The target is a [ribosomal protein bS18]-alanine N-acetyltransferase from Cellvibrionales, an enzyme that acetylates the amino terminus of a ribosomal protein. The site considered here comprises a helix, the loop that follows it, neighboring strands and the enzyme's own amino terminus. The binder is a nanobody.

Target sequence: MQLMHLHAVTSIERLVSPGPWNLRQFRDSLKDHNGNVLLVGEYVRGFAIYTVGIEHADLLNIGLEPSFQGQGFGRLLLKSMIWQMPAEIKKIMLEVRVTNWRAIRFYKTMGFKKIDLRKDYYSNSKEQTSESALVMLRLLP

Starting nanobody: QLQLVESGGGLVQAGGSMRLSCAASRNIATSTVGWHRQAPGKQRELVAKIVRGIIYYADSVKGRFTISRDNTKNTVYLQMNSLKVEDTAVYYCAATLNDESNIYWGQGTQVTVSS

This is the structural model for those sequences.
Amino acid sequence: MQLMHLHAVTSIERLVSPGPWNLRQFRDSLKDHNGNVLLVGEYVRGFAIYTVGIEHADLLNIGLEPSFQGQGFGRLLLKSMIWQMPAEIKKIMLEVRVTNWRAIRFYKTMGFKKIDLRKDYYSNSKEQTSESALVMLRLLP
Amino acid sequence: QLQLVESGGGLVQAGGSMRLSCAASRNIATSTVGWHRQAPGKQRELVAKIVRGIIYYADSVKGRFTISRDNTKNTVYLQMNSLKVEDTAVYYCAATLNDESNIYWGQGTQVTVSS
Repeated sequence: MQLMHLHAVTSIERLVSPGPWNLRQFRDSLKDHNGNVLLVGEYVRGFAIYTVGIEHADLLNIGLEPSFQGQGFGRLLLKSMIWQMPAEIKKIMLEVRVTNWRAIRFYKTMGFKKIDLRKDYYSNSKEQTSESALVMLRLLP
Repeated sequence: QLQLVESGGGLVQAGGSMRLSCAASRNIATSTVGWHRQAPGKQRELVAKIVRGIIYYADSVKGRFTISRDNTKNTVYLQMNSLKVEDTAVYYCAATLNDESNIYWGQGTQVTVSS
């Protein structure tokens, strides 16, 4: 993921995320994280953002343009993330809003299982509310 | 958008050596590149890859196989030494283009190790 991709990635994020990252967060992510874009033709249609630790990777954000969902592109994003990681990494972890049933279903079909619940993990200062996070884990062969 | 063409496979006696080549149609100097193999009736498995300049090998090939890249030729190599019958497989080159999620595969080259 490069600076030239950020407008497309931010646009996708706004369409699909209940708590979307802003342009500044994606810009900071260029320095701090690993990011991949999915191109269909010459256009950005999806992205994945992750970090690689000592023993596991964290999937921080993933998005697909709505018209490209349900066609196997999410699986492609995850397969490409794994391809581009150190081979000794056998665990992928993520956090997801408990109310984001679409994302939870997608992660379950990708082999993730729930392993924990973190109360009040997500905040929405505008609505003065909080939301729990589901922690999910995928083991790699 | 990226074409990969493997060459150098064939028949070799156990204990022998062989070098596979993978020619890329575009610059892959900063790409993740690697080799997989698929034996008959088996799933495709990682053999070796280069990720951001760091080289990884499957345990079954460590010390015997060497992956390298010649950026002036856009070519990835797999040097295979001390070959075993268990190394018999179709070998596939794989690469990504810079920061893209698309993985490109070659057509494969057969390596057969005879006892």

Residues are numbered sequentially along each chain, without an antibody numbering scheme. All structures and binding effects described here are computed, and none has been measured.

At the start, binder residues Thr32, His36, Lys49, Ala94, Thr96 and Ile103 surround target Trp83. In CDR2, Lys49 also hydrogen-bonds to the target backbone at Ile82, Trp83 and Met85, while the CDR3 backbone pairs with target Val37. Each mutant is made from, and compared with, the best design so far, called the working design.

## Mutant 1: V33K and G34F

Carrying V33K and G34F in CDR1, the binder is predicted to attach to the target far less firmly. The original valine and glycine only graze target Trp83, and the mutant cannot be placed on the target with confidence. A new charge or a bulky ring may disturb the packing around the tryptophan, but the two effects cannot be separated.

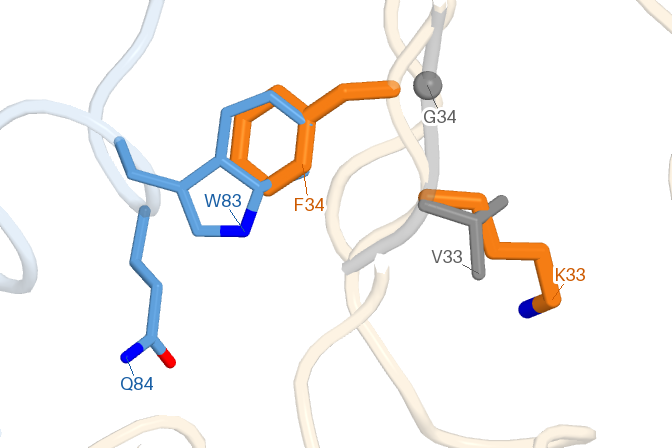
G34F and V33K are overlaid on the earlier design's pose near target Trp83 and Gln84, with old side chains gray, new ones orange and target residues blue. Here and below, any dashes link polar atoms that lie close in one sampled model; only those that persist from model to model count as bonds in the text.

## Mutant 2: S101L

Per the model, S101L in CDR3 probably lowers affinity for the target. Binder Ser101 rests against target Leu38 and makes backbone hydrogen bonds to Val37 and Ser80. Leucine keeps those bonds and trades Leu38 for a wider target patch that includes Leu77 and Met81, while binder Lys49 loses touch with target Ala87. These contacts do not readily explain the loss.

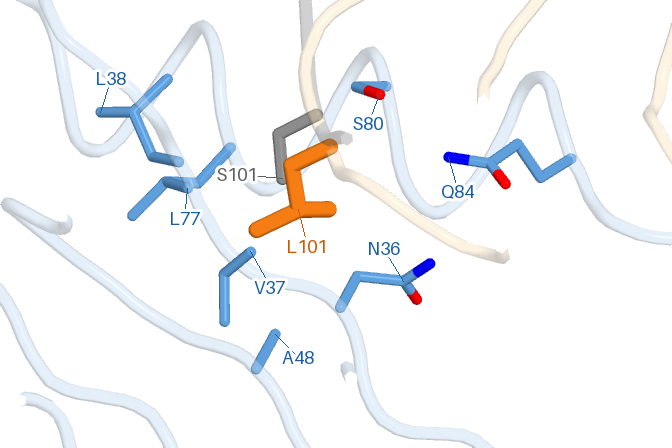
S101L is shown among target residues including Val37, Leu38, Leu77 and Ser80.

## Mutant 3: G34H and E100L

The predicted binding outcome for G34H with E100L, compared with the working design, is a large loss. Binder Gly34 lies at the edge of target Trp83, while Glu100 in CDR3 leans on target Leu39 and bonds through its backbone to Gln84. No reliable pose emerges for the mutant. Crowding by a ring at position 34 is again plausible, although removing the glutamate may also matter.

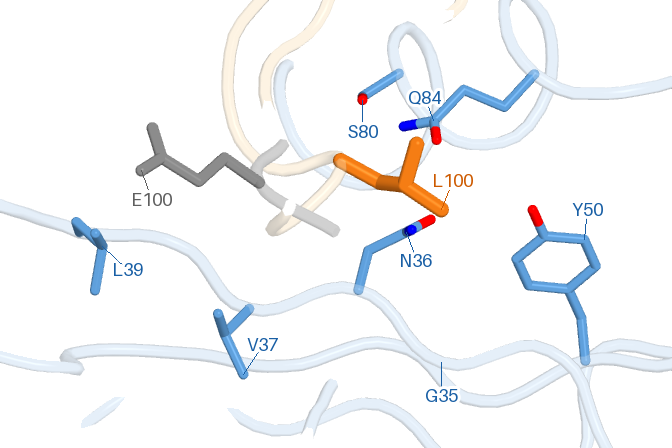
E100L is overlaid on the earlier design's pose near target Val37, Leu39 and Gln84.

## Mutant 4: I54S

With I54S in CDR2, the binder is expected to attach more firmly. Neither residue holds a steady contact with the target, and binder Asp99 loses its backbone pairing with target Val37, so the contacts leave the gain unexplained. A small polar side chain may simply suit this loop better. This mutant becomes the working design.

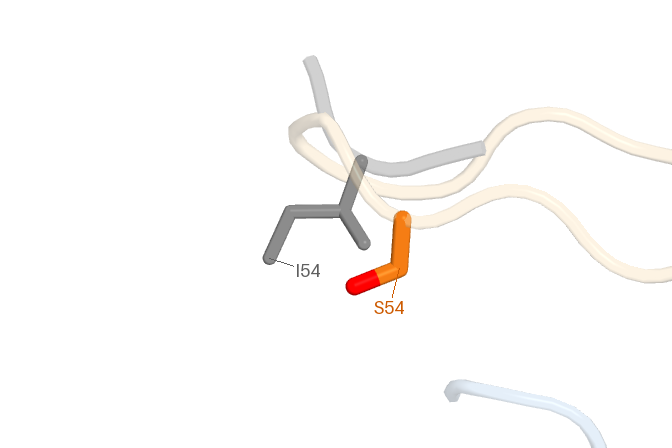
I54S is shown with no target residue close enough to be drawn.

## Mutant 5: G34I

The model indicates that G34I sharply lowers affinity. Where glycine brushes target Trp83, a branched side chain leaves the binder without a dependable pose. This single mutation isolates position 34. Together with the phenylalanine and histidine mutants, it suggests that there is little room here for a large side chain.

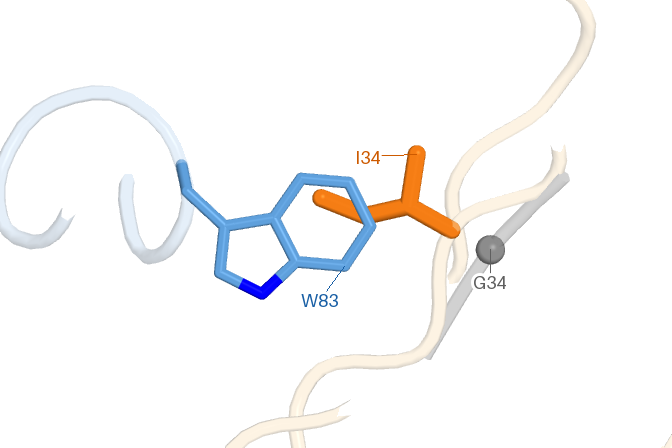
G34I is overlaid on the earlier design's pose beside target Trp83.

## Mutant 6: N98P and D99N

For N98P with D99N in CDR3, the computed outcome is a gain in binding. Binder Asp99 hydrogen-bonds to target Met1 and Asn36; its replacement pairs backbone to backbone with target Met1 and Val37 and packs against Met1 and Gln2. Binder Pro98 gives up a faint contact with target Gln84, and binder Leu46, Val51 and Ser54 gain packing.

Proline may stiffen the loop in a shape suited to pairing, or losing the aspartate's charge may help. Both mutations enter the working design.

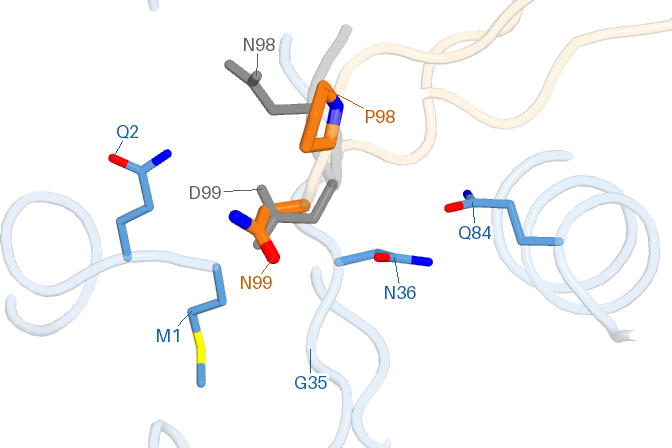
D99N and N98P are shown with target Met1, Gln2, Asn36 and Gln84.

## Mutant 7: K49V, R52H, E100V and S101H

Carrying K49V, R52H, E100V and S101H, the binder is predicted to hold the target far less firmly. Its position on the target becomes uncertain. Valine cannot replace the hydrogen bonds from binder Lys49 to the end of the target helix, where exposed carbonyl oxygens typically favor a positive charge. However, the mutant also alters the binder's peripheral Arg52 and two CDR3 residues bonded to target Val37, Ser80 and Gln84, so no single cause can be assigned.

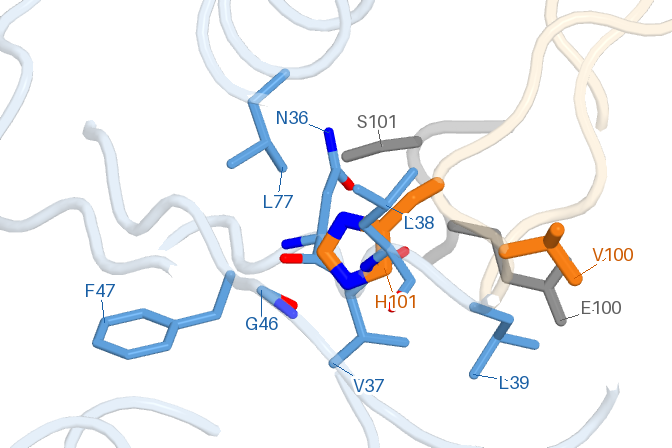
S101H and E100V are overlaid on the earlier design's pose near target Val37, Leu38, Leu39 and Leu77.

## Mutant 8: N102V

According to the model, N102V in CDR3 probably reduces affinity. Binder Asn102 lies against target Leu39 and hydrogen-bonds to its backbone. Valine has no polar side-chain group and only skims target Leu38, Leu39 and Leu76. Even among these leucines, an amide that reaches the backbone appears more useful than a small hydrophobic group.

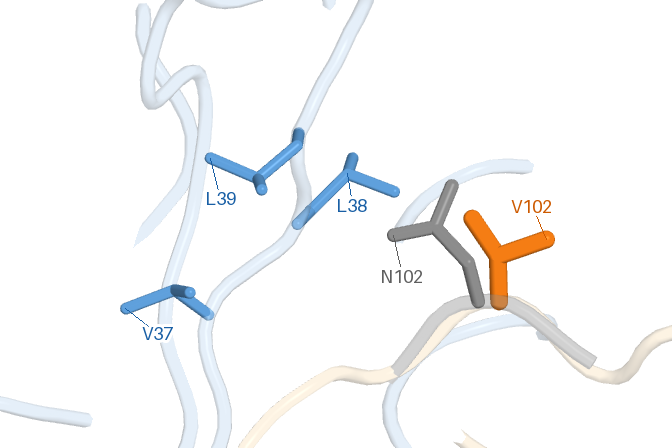
N102V is shown beside target Val37, Leu38 and Leu39.

## Mutant 9: V33I and V51K

Against the working design, the predicted outcome for V33I with V51K is a wash. Binder position 33 remains marginal to target Trp83. In CDR2, Val51 packs against target Gln84, Met85 and Pro86, whereas lysine hydrogen-bonds to the Gln84 backbone. The new bond may offset the lost packing. Neither mutation is kept.

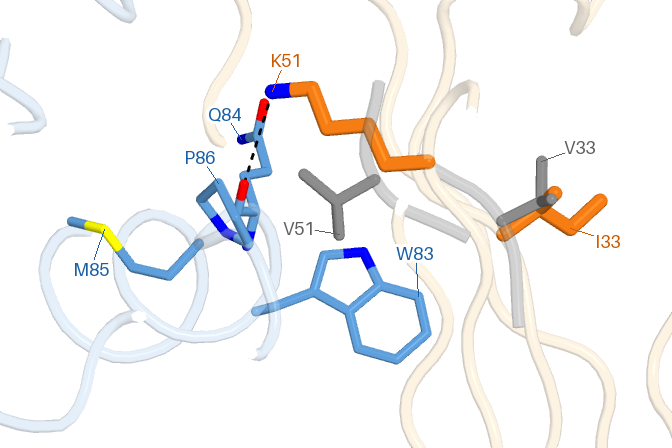
V51K and V33I are shown with target Trp83, Gln84, Met85 and Pro86.

## Mutant 10: A94I

With A94I at the base of CDR3, the binder is expected to attach about as firmly as before. Both side chains touch target Trp83, but binder Ile103 loses that tryptophan and picks up target Leu76. The extra bulk seems to redistribute packing without improving it, and the working design keeps alanine.

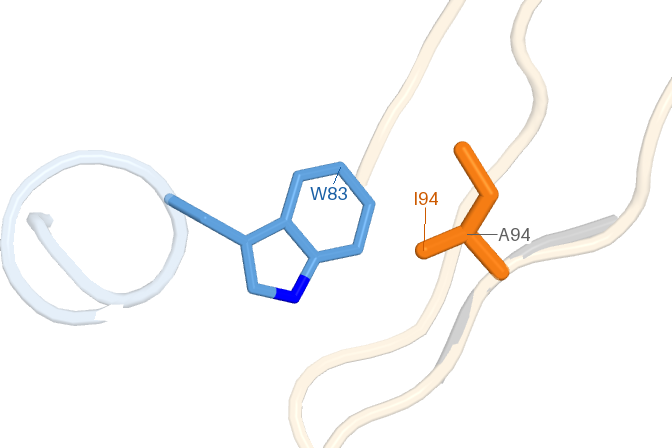
A94I is shown beside target Trp83.

## Mutant 11: R52M, N99W, E100Y and N102M

Per the model, combining R52M, N99W, E100Y and N102M greatly lowers affinity. Binder Met52 gains packing on target Pro86, and Tyr100 on target Val37 and Leu39. However, binder positions 99, 100 and 102 lose their hydrogen bonds to target Met1, Gln84 and Leu39, respectively, and CDR2 loses bonds to target Ile82 and Ala87. Added hydrophobic surface apparently fails to replace this polar network.

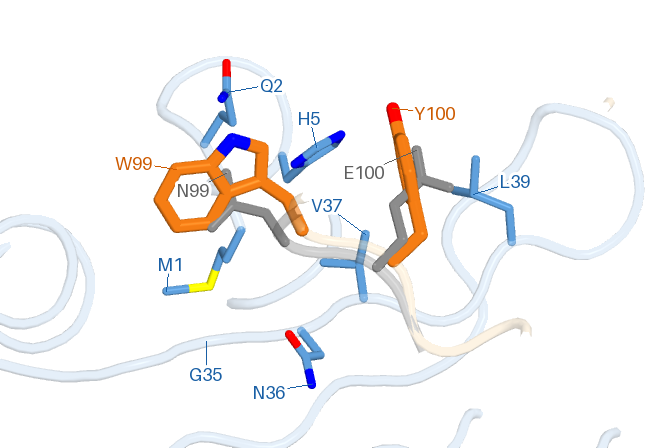
N99W and E100Y are shown with target residues including Met1, Gln2, Val37 and Leu39.

## Mutant 12: S54Y, I55V, N102Y and I103Q

The computed binding outcome for S54Y, I55V, N102Y and I103Q is a large loss. In the working design, binder Ser54 now touches target Pro86 and bonds to Ala87 and Glu88, while binder Ile55 barely reaches the target. Binder Asn102 holds target Leu39, and Ile103 covers target Ser80 and Trp83. The mutant has no trustworthy pose, perhaps because tyrosines displace compact hydrogen-bonding groups or because glutamine suits the tryptophan poorly.

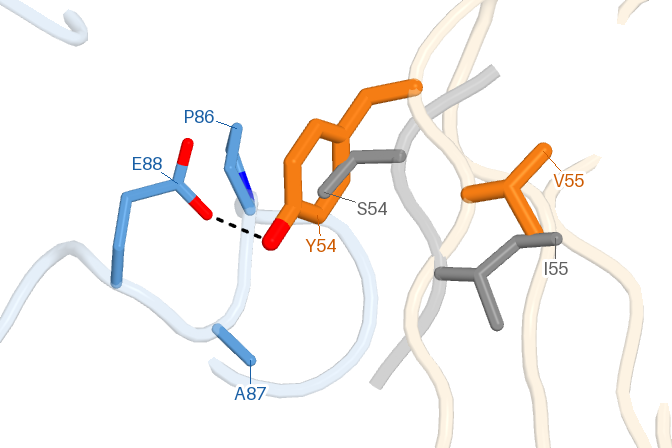
S54Y and I55V are overlaid on the earlier design's pose near target Pro86, Ala87 and Glu88.

## Mutant 13: A94I and E100N

Carrying A94I and E100N, the binder is predicted to attach far less firmly. Binder Ile94 still meets target Trp83, and Asn100 keeps the backbone bond to target Gln84, but binder Lys49 loses its bond to target Ile82. Since A94I alone is neutral, the loss points to E100N or to the combination. Glutamate's charge or length may matter, although the contacts do not show how.

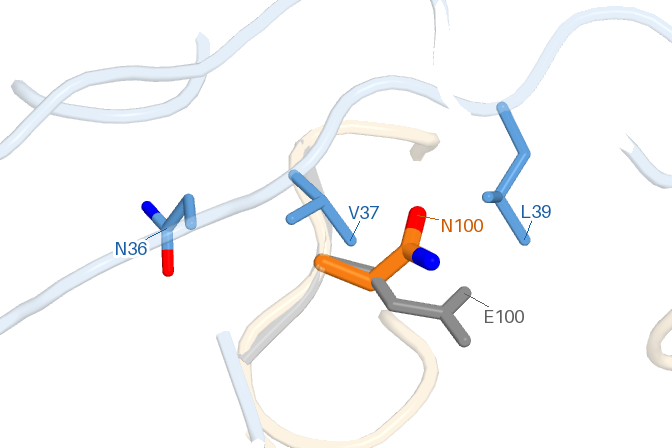
E100N is shown near target Asn36, Val37 and Leu39.

## Mutant 14: S101F and N102S

The model suggests that S101F with N102S weakens affinity severely. Binder Phe101 keeps serine's backbone bonds and reaches a broad target patch including Phe47, Ala48, Leu77 and Met81. Binder Ser102, however, loses the bond to target Leu39, and Lys49 loses its bond to target Ile82. The resemblance to N102V makes the missing asparagine a plausible cause, though this pair does not isolate it.

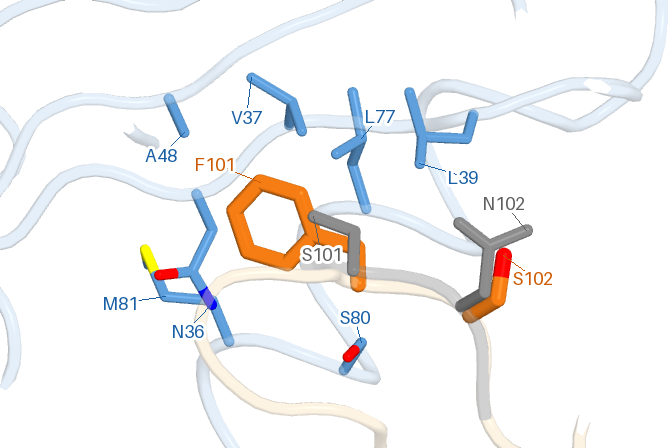
S101F and N102S are shown with target residues including Val37, Leu39, Leu77 and Met81.

## Mutant 15: R52E, I55P, N99G and S101F

For R52E, I55P, N99G and S101F together, the predicted outcome is a gain in binding. Binder positions 52 and 55 give up their slight target contacts. Gly99 loses asparagine's packing yet retains the backbone pairing with target Met1 and Val37. Binder Phe101 lies between the target's strands and helix, touching Ala48, Tyr50, Leu77 and Met81, this time with binder Asn102 present.

The bond from binder Lys49 to target Ile82 disappears here too, so it seems dispensable. All four mutations pass into the working design, with none individually credited.

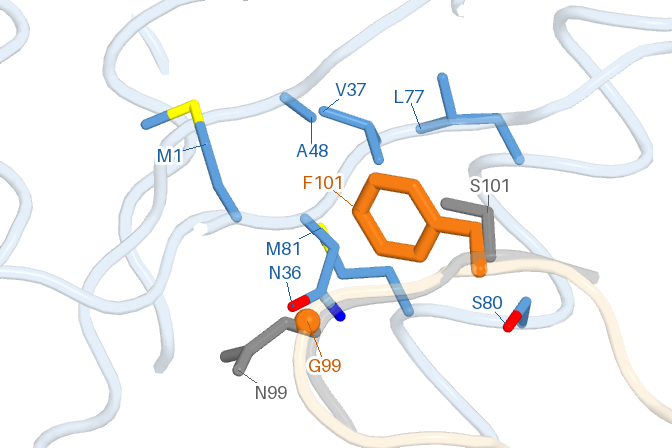
S101F and N99G are shown with target residues including Met1, Val37, Leu77 and Met81.

## Mutant 16: E52R and F101S

With the reversions E52R and F101S, the binder is expected to attach with roughly equal firmness. Binder Arg52 grazes target Asn34, Ser101 returns to target Leu38 with its backbone bonds intact, and Lys49 regains target Ile82 and its packing on Trp83. The preceding gain therefore probably owes more to I55P, N99G or both than to the conspicuous ring, although the reversions could offset each other. The working design keeps Glu52 and Phe101.

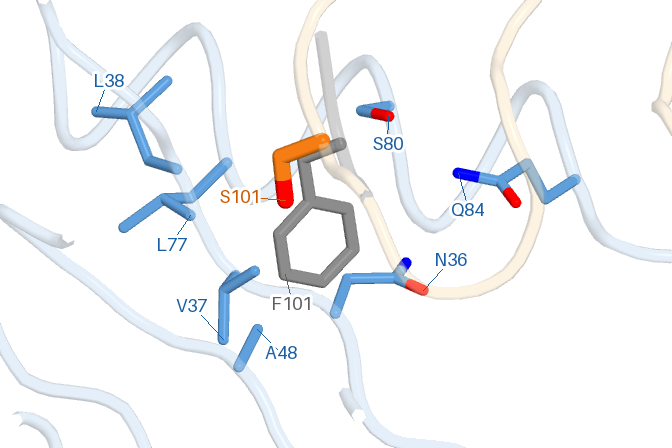
F101S is shown among target residues including Val37, Leu38, Leu77 and Ser80.

## Mutant 17: A94M

Per the model, A94M probably lowers affinity. Methionine, like alanine, sits against target Trp83, and binder Thr96 even gains a hydrogen bond to target Gln84, so the contacts do not account for the loss. Because isoleucine is tolerated here, methionine's length or flexibility is a likelier cause than bulk alone.

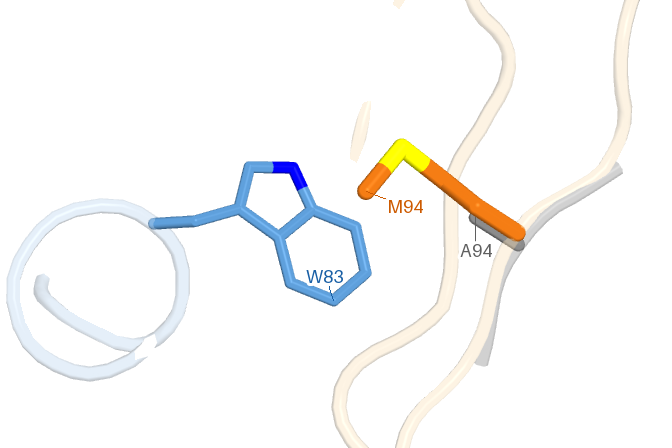
A94M is shown beside target Trp83.

## Mutant 18: V51I and G99Y

The modelled binding outcome for V51I with G99Y, relative to the working design, is a wash. Binder Ile51 keeps target Gln84 and Met85 but loses Pro86. Tyr99 packs against target Met1 and Gln2, surrendering the backbone bond to Met1 while keeping the one to Val37. These exchanges appear to balance, and neither mutation is kept.

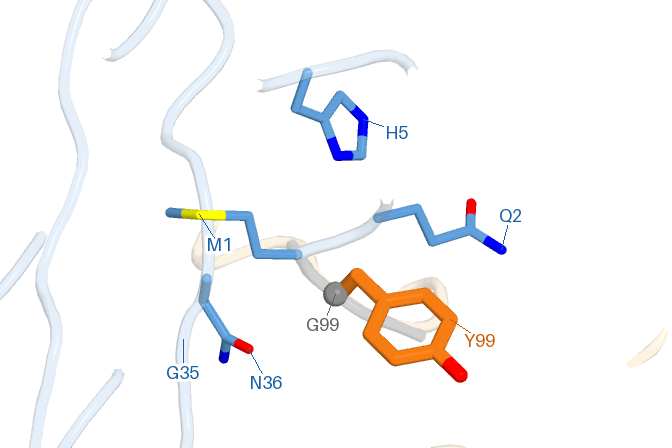
G99Y is shown near target Met1, Gln2, His5, Gly35 and Asn36.

## What the target wants

The best design overall is mutant 15, which is predicted to bind far better than the starting nanobody. It differs from the start by R52E, I54S, I55P, N98P, D99G and S101F.

Final nanobody: QLQLVESGGGLVQAGGSMRLSCAASRNIATSTVGWHRQAPGKQRELVAKIVEGSPYYADSVKGRFTISRDNTKNTVYLQMNSLKVEDTAVYYCAATLPGEFNIYWGQGTQVTVSS

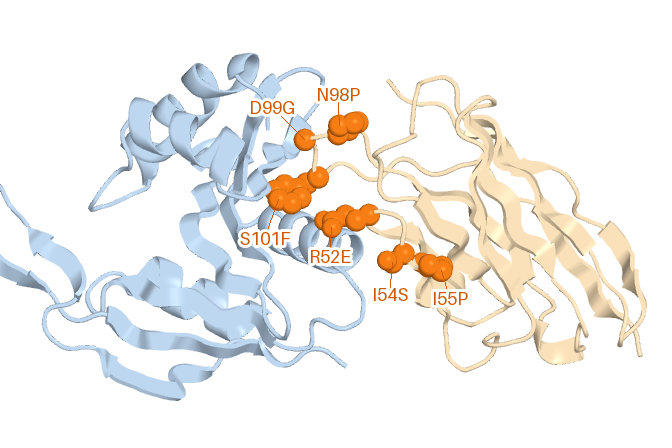
The final complex is shown with the target pale blue, the binder pale orange and the side chains that differ from the start as orange spheres.

The predictions favor a close fit around target Trp83, supplied by binder Thr32, His36, Ala94, Thr96 and Ile103, with glycine at nearby position 34. Binder Lys49 provides a hydrogen-bond donor for the backbone at the end of the target helix, and Val51 a compact hydrophobic surface for target Gln84 through Pro86. Elsewhere in CDR2, serine is preferred to isoleucine at position 54.

They also favor a CDR3 whose backbone, at positions 99 to 101, bonds to target Met1, Val37, Ser80 and Gln84. Binder position 99 accepts glycine, asparagine or tyrosine, and position 101 serine or phenylalanine. Binder Glu100 and Asn102, both against target Leu39, are best retained, although the evidence for glutamate comes only from combined mutations. Prolines at binder positions 55 and 98 accompany predicted gains without steady target contacts.

The changes to avoid in the binder, by these predictions, are bulky residues at position 34, methionine at 94, leucine at 101 and hydrophobic replacements that sacrifice the hydrogen bond of Asn102.